Side-chain edits in a minibinder designed against a RodZ-like C-terminal domain

Target, a cytoskeleton protein RodZ-like C-terminal domain-containing protein from Rhodospirillaceae: MLAAQGEARVVLRATSDSWILLRRNGALVVRRLLRKGDVYAVPDAEGLTLSVNESGGVEVYVDGRRASGGGGRNGIHLDPNRLKSGH

Starting binder, 92 residues: SEKLKKEWEEFEKEISEVFDFLIKNPNKIDFVLMMYKGEEGPVKPVVDKLTKFLENLKKKKLSKKEIKKALKKFKPKMLKFVRKQAKKKLAQ

This is the structural model for those sequences.
């Protein structure tokens, strides 16, 4: 279980080298390579969706607990309440 | 400015990482094309050149080994182009 990074409720952890895309309202906000083991805090996660180059390359944590929802690799909602409910 | 110079250095690193990623994962060309879809900022000339190169590779229907070879050959040319664009934009 990862601790929250600063004030961010949502944290991404790369389990393999992974390109991530974060979009809000269809607009790209972040385009970044995460190396295996990298931790990326998402401090303003409301309304963001995550796309990754490969399913399972990135773990999503909300409030320090691994989120179990959001199968696949495109359009994973990062809203904290959605992540807690499995969406 | 020093901020703009750092941003172009980070973009050069990003492009280098994209090539290294595709060399290891030649089946992910479509994902990289999606990463840059709709780019309109100062890096657009680089993105357009990268996009044209990748679309051309897809049209040739090359083997995995052939794609890797093409990527390795083009990477230094692309990085040189990034540095040329950076110099041009920093001089404005």
């Amino acid at each position: 279980m990862l601790a929250a990074q600063g004030e961010a409720r949502v944290v991404l952890r790369a389990t393999s080298d992974s390109w991530i895309l974060l979009r809000r309202n269809g607009a790209l906000v972040v385009r970044r390579l995460l190396r295996k083991g990298d931790v990326y805090a998402v401090p303003d996660a409301e309304g963001l969706t995550l796309s990754v180059n490969e399913s399972g390359g990135v773990e999503v944590y909300v409030d320090g607990r691994r989120a179990s929802g959001g199968g696949g690799r495109n359009g994973i909602h990062l809203d904290p309440n959605r992540l807690k409910s499995g969406h | 400015s020093e901020k703009l110079k750092k941003e172009w250095e980070e973009f050069e690193k990003e492009i280098s990482e994209v090539f290294d990623f595709l060399i290891k994962n030649p089946n992910k060309i479509d994902f990289v094309l999606m990463m840059y879809k709709g780019e309109e900022g100062p890096v657009k000339p680089v993105v357009d050149k990268l996009t044209k190169f990748l679309e051309n590779l897809k049209k040739k229907k090359l083997s995995k080994k052939e794609i890797k070879k093409a990527l390795k050959k083009f990477k230094p040319k692309m990085l040189k182009f990034v540095r040329k664009q950076a110099k041009k934009k920093l001089a404005q």

The site centres on the target's strands, where W19, L21, L33 and V52 offer nonpolar surface alongside S18, R23, R31 and S51. Target loops add D17, R35 and N53. The binder meets the site mainly through helices 1 and 2. All structures and effects on binding described here come from computation, not experiment. Each mutant is compared with the template, the best design up to that point.

Y36F+E55K is predicted to impair binding. Binder Y36, in helix 2, lies against target R31 and loses only its hydroxyl, while E55, in helix 3, has no lasting target contact. The mutant cannot be placed reliably, so the cause is unclear.

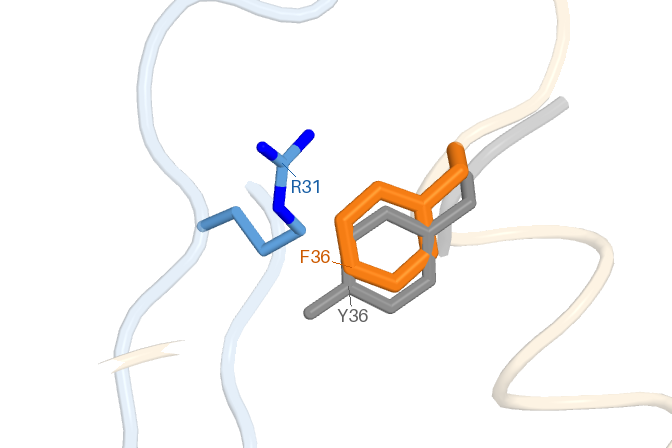
Y36F beside target R31, with the old side chain gray, the new one orange and target residues blue. The close-ups each come from a single predicted structure, whose polar contacts are dashed; a bond that most other predictions lack is treated as absent in the text.

Y36F+K60A is predicted to be damaging. The same hydroxyl is removed, together with a helix 3 lysine that makes no steady contact with the target. The binding mode is again uncertain, and the shared edit cannot be separated from its partners.

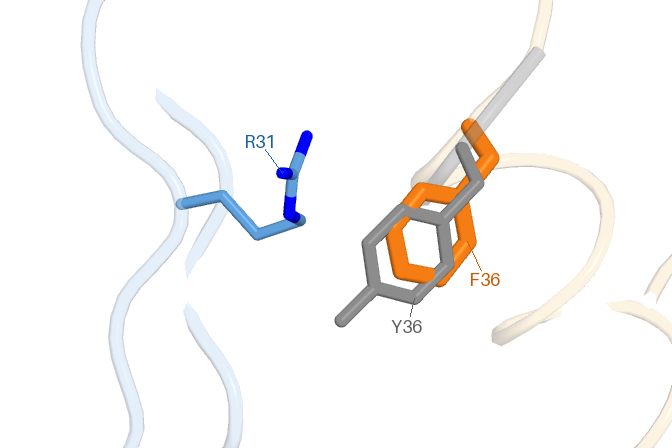
Y36F and target R31.

F31I+Y36E is predicted to impair binding severely. Binder F31, in helix 2, rests on target W19, L21, V52 and N53. No dependable pose emerges, but isoleucine probably covers less of this patch, and glutamate, although opposite in charge to target R31, offers it no ring to lie against.

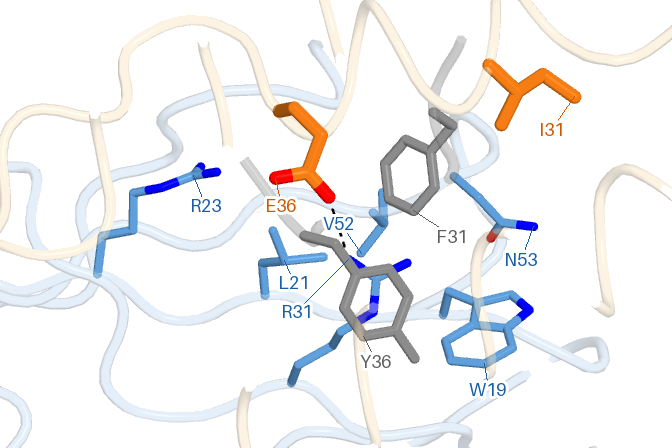
F31I+Y36E with target W19, L21, R23, R31, V52 and N53.

Y36H+E39L is predicted to be highly damaging. Histidine is a smaller, more polar neighbour for target R31, and leucine cannot form the salt bridge that binder loop residue E39 makes with that arginine. Either change could matter, and the mutant's placement is unresolved.

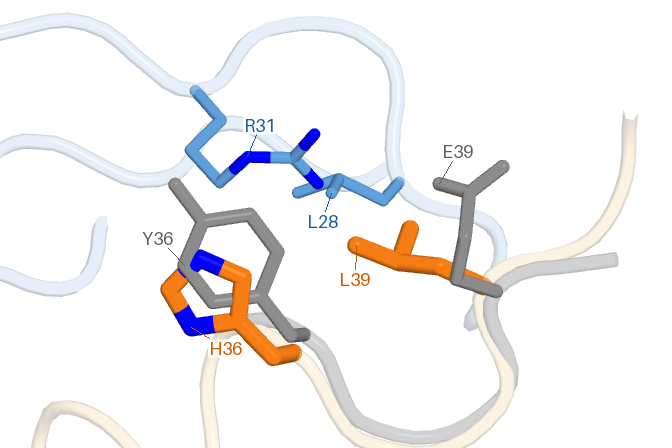
Y36H+E39L laid onto the template's pose, with target L28 and R31.

K28L+M34L is predicted to weaken binding. Binder K28, in a loop, hydrogen-bonds to the backbone of target N53 and pairs with target E54, but also sits near the like charge of target R73. Binder M34, in helix 2, only grazes target L21, R23 and N74. Leucine removes both the attractions and the repulsion at 28, and no trustworthy pose shows what replaces them.

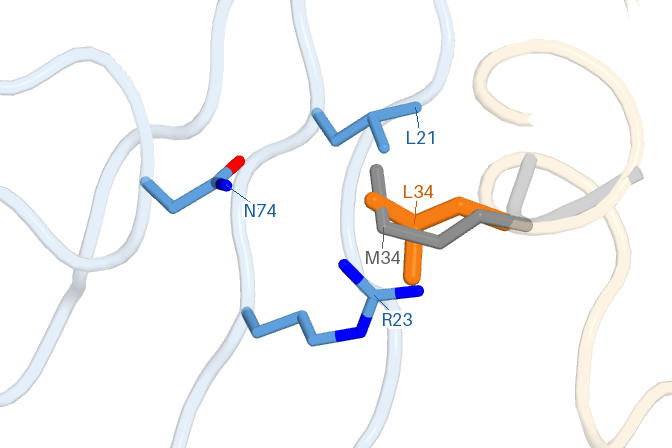
M34L with target L21, R23 and N74.

For M35I+Y36E, a large loss of binding is predicted. Binder M35, in helix 2, lies across target W19, L21 and R31, with a backbone hydrogen bond to the arginine. Branched isoleucine may fit there less well than flexible methionine, although the ring at 36 is also lost and the pose is uncertain.

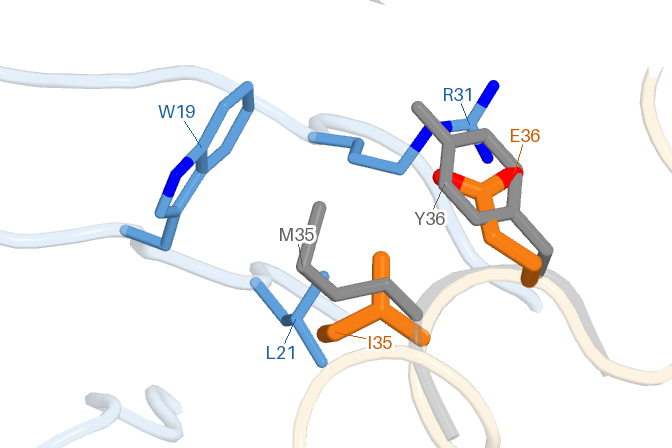
M35I+Y36E laid onto the template's pose, with target W19, L21 and R31.

E14D+Y36Q is predicted to impair binding greatly. Binder E14, in helix 1, leans on target W19 and forms a salt bridge with target R31. Aspartate keeps the charge with less reach, and glutamine removes the ring beside the same arginine. Both plausibly loosen the hold on it, though no reliable model confirms this.

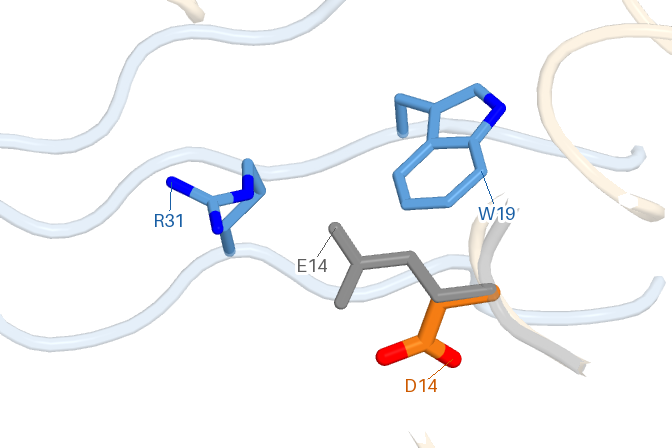
E14D laid onto the template's pose, with target W19 and R31.

K28A+Y36F is predicted to be strongly advantageous and becomes the template. Binder A28 gives up the lysine's bonds to target N53 and E54 but escapes the charge of target R73, while F36 still lies against target R31. Binder F21, in helix 1, extends from target W19 and N53 onto D17 and L33, and binder F31 reaches target S51. The salt bridge from binder E39 disappears. Since Y36F fared poorly with other partners, K28A may be the important edit, perhaps by letting the nearby rings settle. Charge relief is not established as the cause, because the K28L mutant also removed the charge.

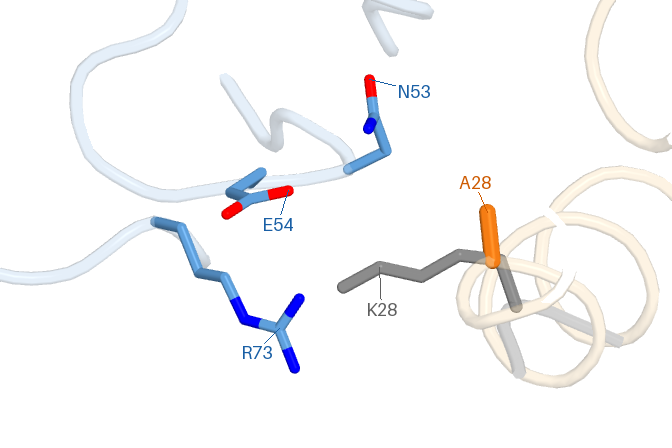
K28A with target N53, E54 and R73.

F21Y+F31N is predicted to be very damaging. Both binder phenylalanines pack on target W19 and its surroundings. An added hydroxyl at 21 and a small amide at 31 probably suit this largely nonpolar surface poorly, and the mutant has no well-defined pose.

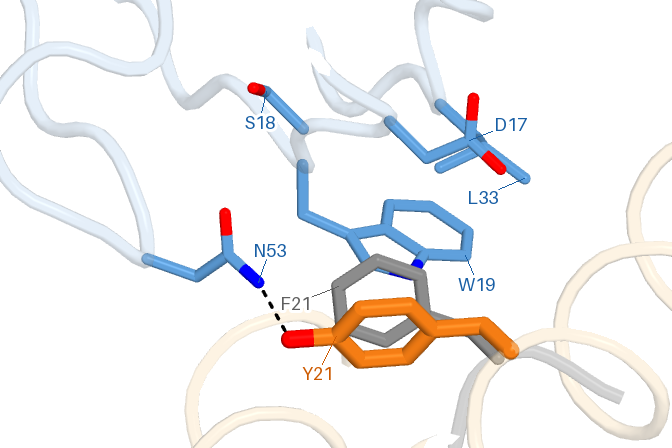
F21Y with target D17, S18, W19, L33 and N53.

F21M+F36H is predicted to reduce binding sharply. Methionine replaces the flat ring that spans target D17, W19, L33 and N53, and histidine makes the contact with target R31 more polar. Poorer packing is a reasonable inference, but the new contacts cannot be assigned.

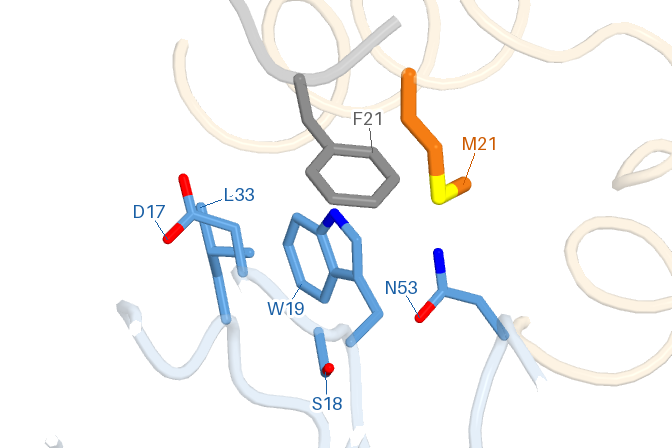
F21M with target D17, S18, W19, L33 and N53.

With F11R+V18F, binding is predicted to be greatly impaired. In binder helix 1, F11 just brushes target R31 and V18 sits against target W19. Arginine may repel the former and a bulky ring may crowd the latter, although the model is too uncertain to show either.

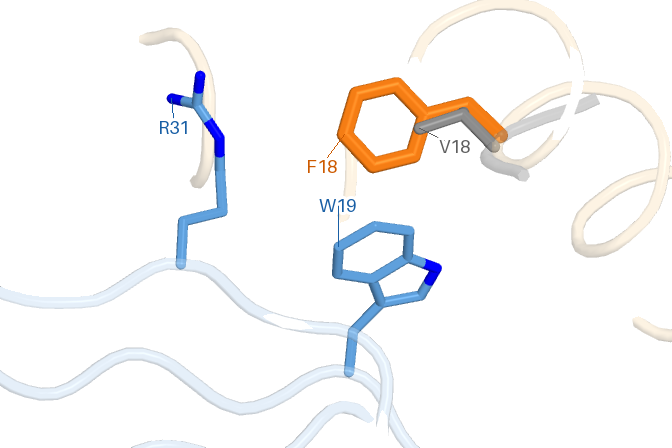
V18F with target W19 and R31.

M34F+L79K is predicted to improve binding, and both edits are carried forward. Binder M34 rests on target L21 in the template, and F34 keeps that contact, possibly with a broader, more rigid face. Position 79, in helix 4, has no steady target contact as leucine or lysine. Without new contacts, the gain cannot be assigned to either edit.

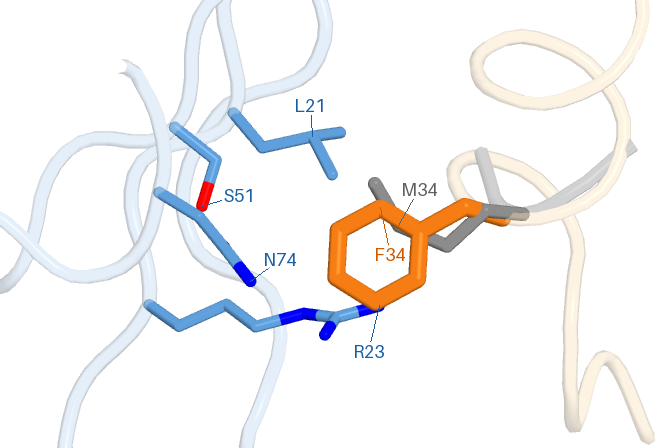
M34F with target L21, R23, S51 and N74.

E14D+F36Y is predicted to be damaging. Binder D14 loses the salt bridge to target R31 and only skims target W19, whereas Y36 still packs on the arginine. This points to the shorter acid falling out of reach, though the restored hydroxyl may contribute.

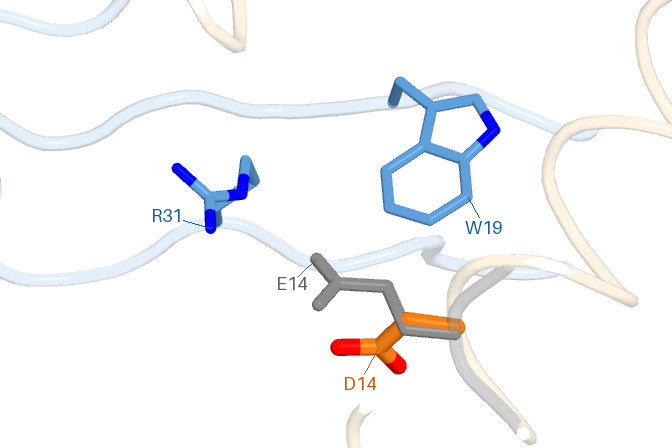
E14D with target W19 and R31.

W8F+G38D is predicted to be tolerated, with essentially no change, and is not retained. Binder position 8, in helix 1, makes no steady target contact with either ring. In the binder loop, D38 adds a glancing contact with target R23, and E39 regains its salt bridge to target R31. These peripheral contacts appear to add little.

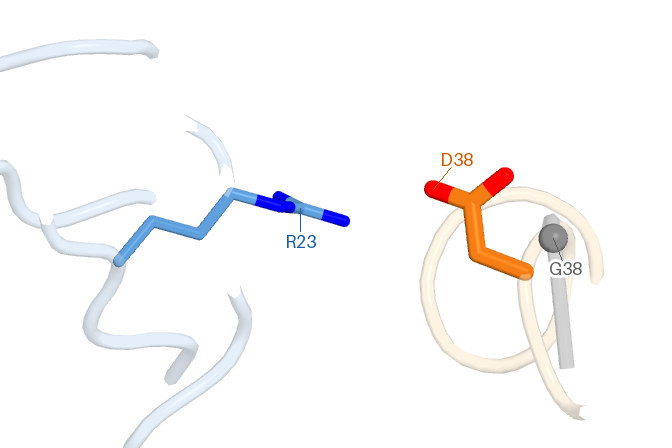
G38D and target R23.

F21W+M35S is predicted to impair binding severely. Tryptophan may be too large for the space beside target W19 and L33, and serine is probably too short to cover target W19, L21 and R31 as methionine does. The mutant's position on the target is undetermined.

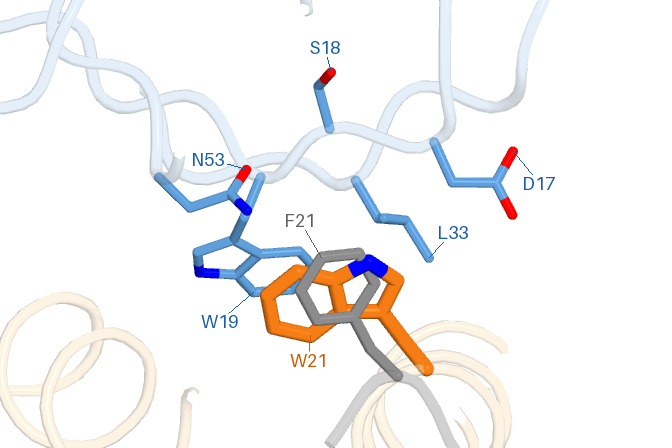
F21W with target D17, S18, W19, L33 and N53.

F21L+F34L is predicted to be highly damaging. The binder's new leucine at 21 keeps target W19 but loses D17, L33 and N53. Binder L34 still packs on target L21 and gains a backbone hydrogen bond to target R23, while binder N25 hydrogen-bonds to target E54. These bonds apparently do not make up for the smaller side chains.

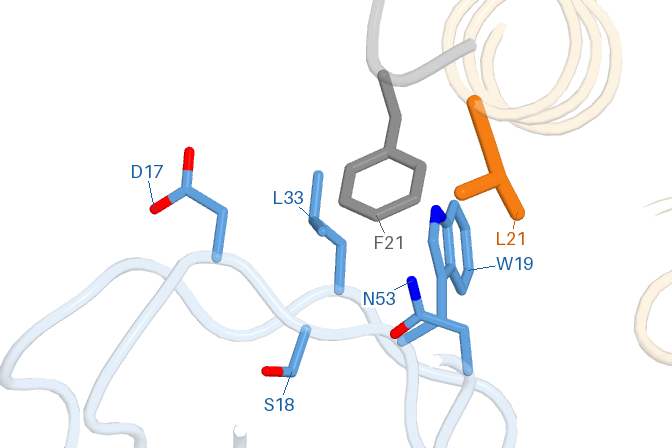
F21L with target D17, S18, W19, L33 and N53.

The best design overall carries K28A+M34F+Y36F+L79K. It has a confidently modelled interface and is predicted to bind far better than the starting design.

Final binder: SEKLKKEWEEFEKEISEVFDFLIKNPNAIDFVLFMFKGEEGPVKPVVDKLTKFLENLKKKKLSKKEIKKALKKFKPKMKKFVRKQAKKKLAQ

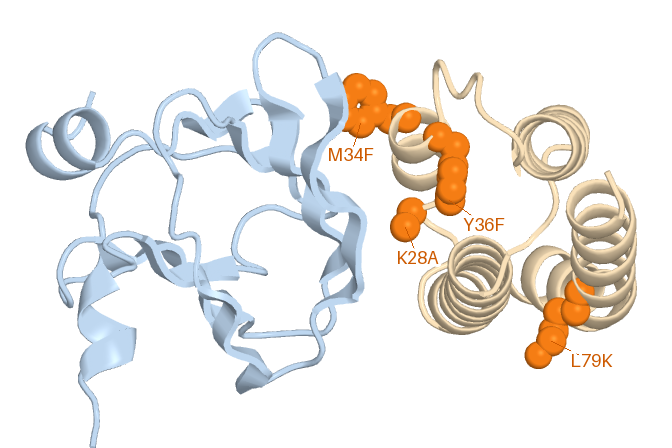
The final complex, with the target pale blue, the binder pale orange and side chains that differ from the start as orange spheres.

The predictions favor a binder that surrounds target W19 with phenylalanines at 21 and 31, a compact valine at 18, methionine at 35 and the long side chains of glutamates 14 and 17. Target L21 is best covered by binder M35 and a phenylalanine at 34. Target R31 suits a full-length glutamate at binder position 14 and a phenylalanine at 36, while the salt bridge from binder E39 appears dispensable. Alanine is favored at binder position 28, where the original lysine lay near target R73.

The predictions disfavor replacing the phenylalanine at binder position 21 or 31, shortening the acid at 14, enlarging 18, putting a positive charge at 11, using a branched or small residue at 35, or placing histidine, glutamine or glutamate at 36. Because every mutant pairs two edits, these preferences for individual positions remain inferences.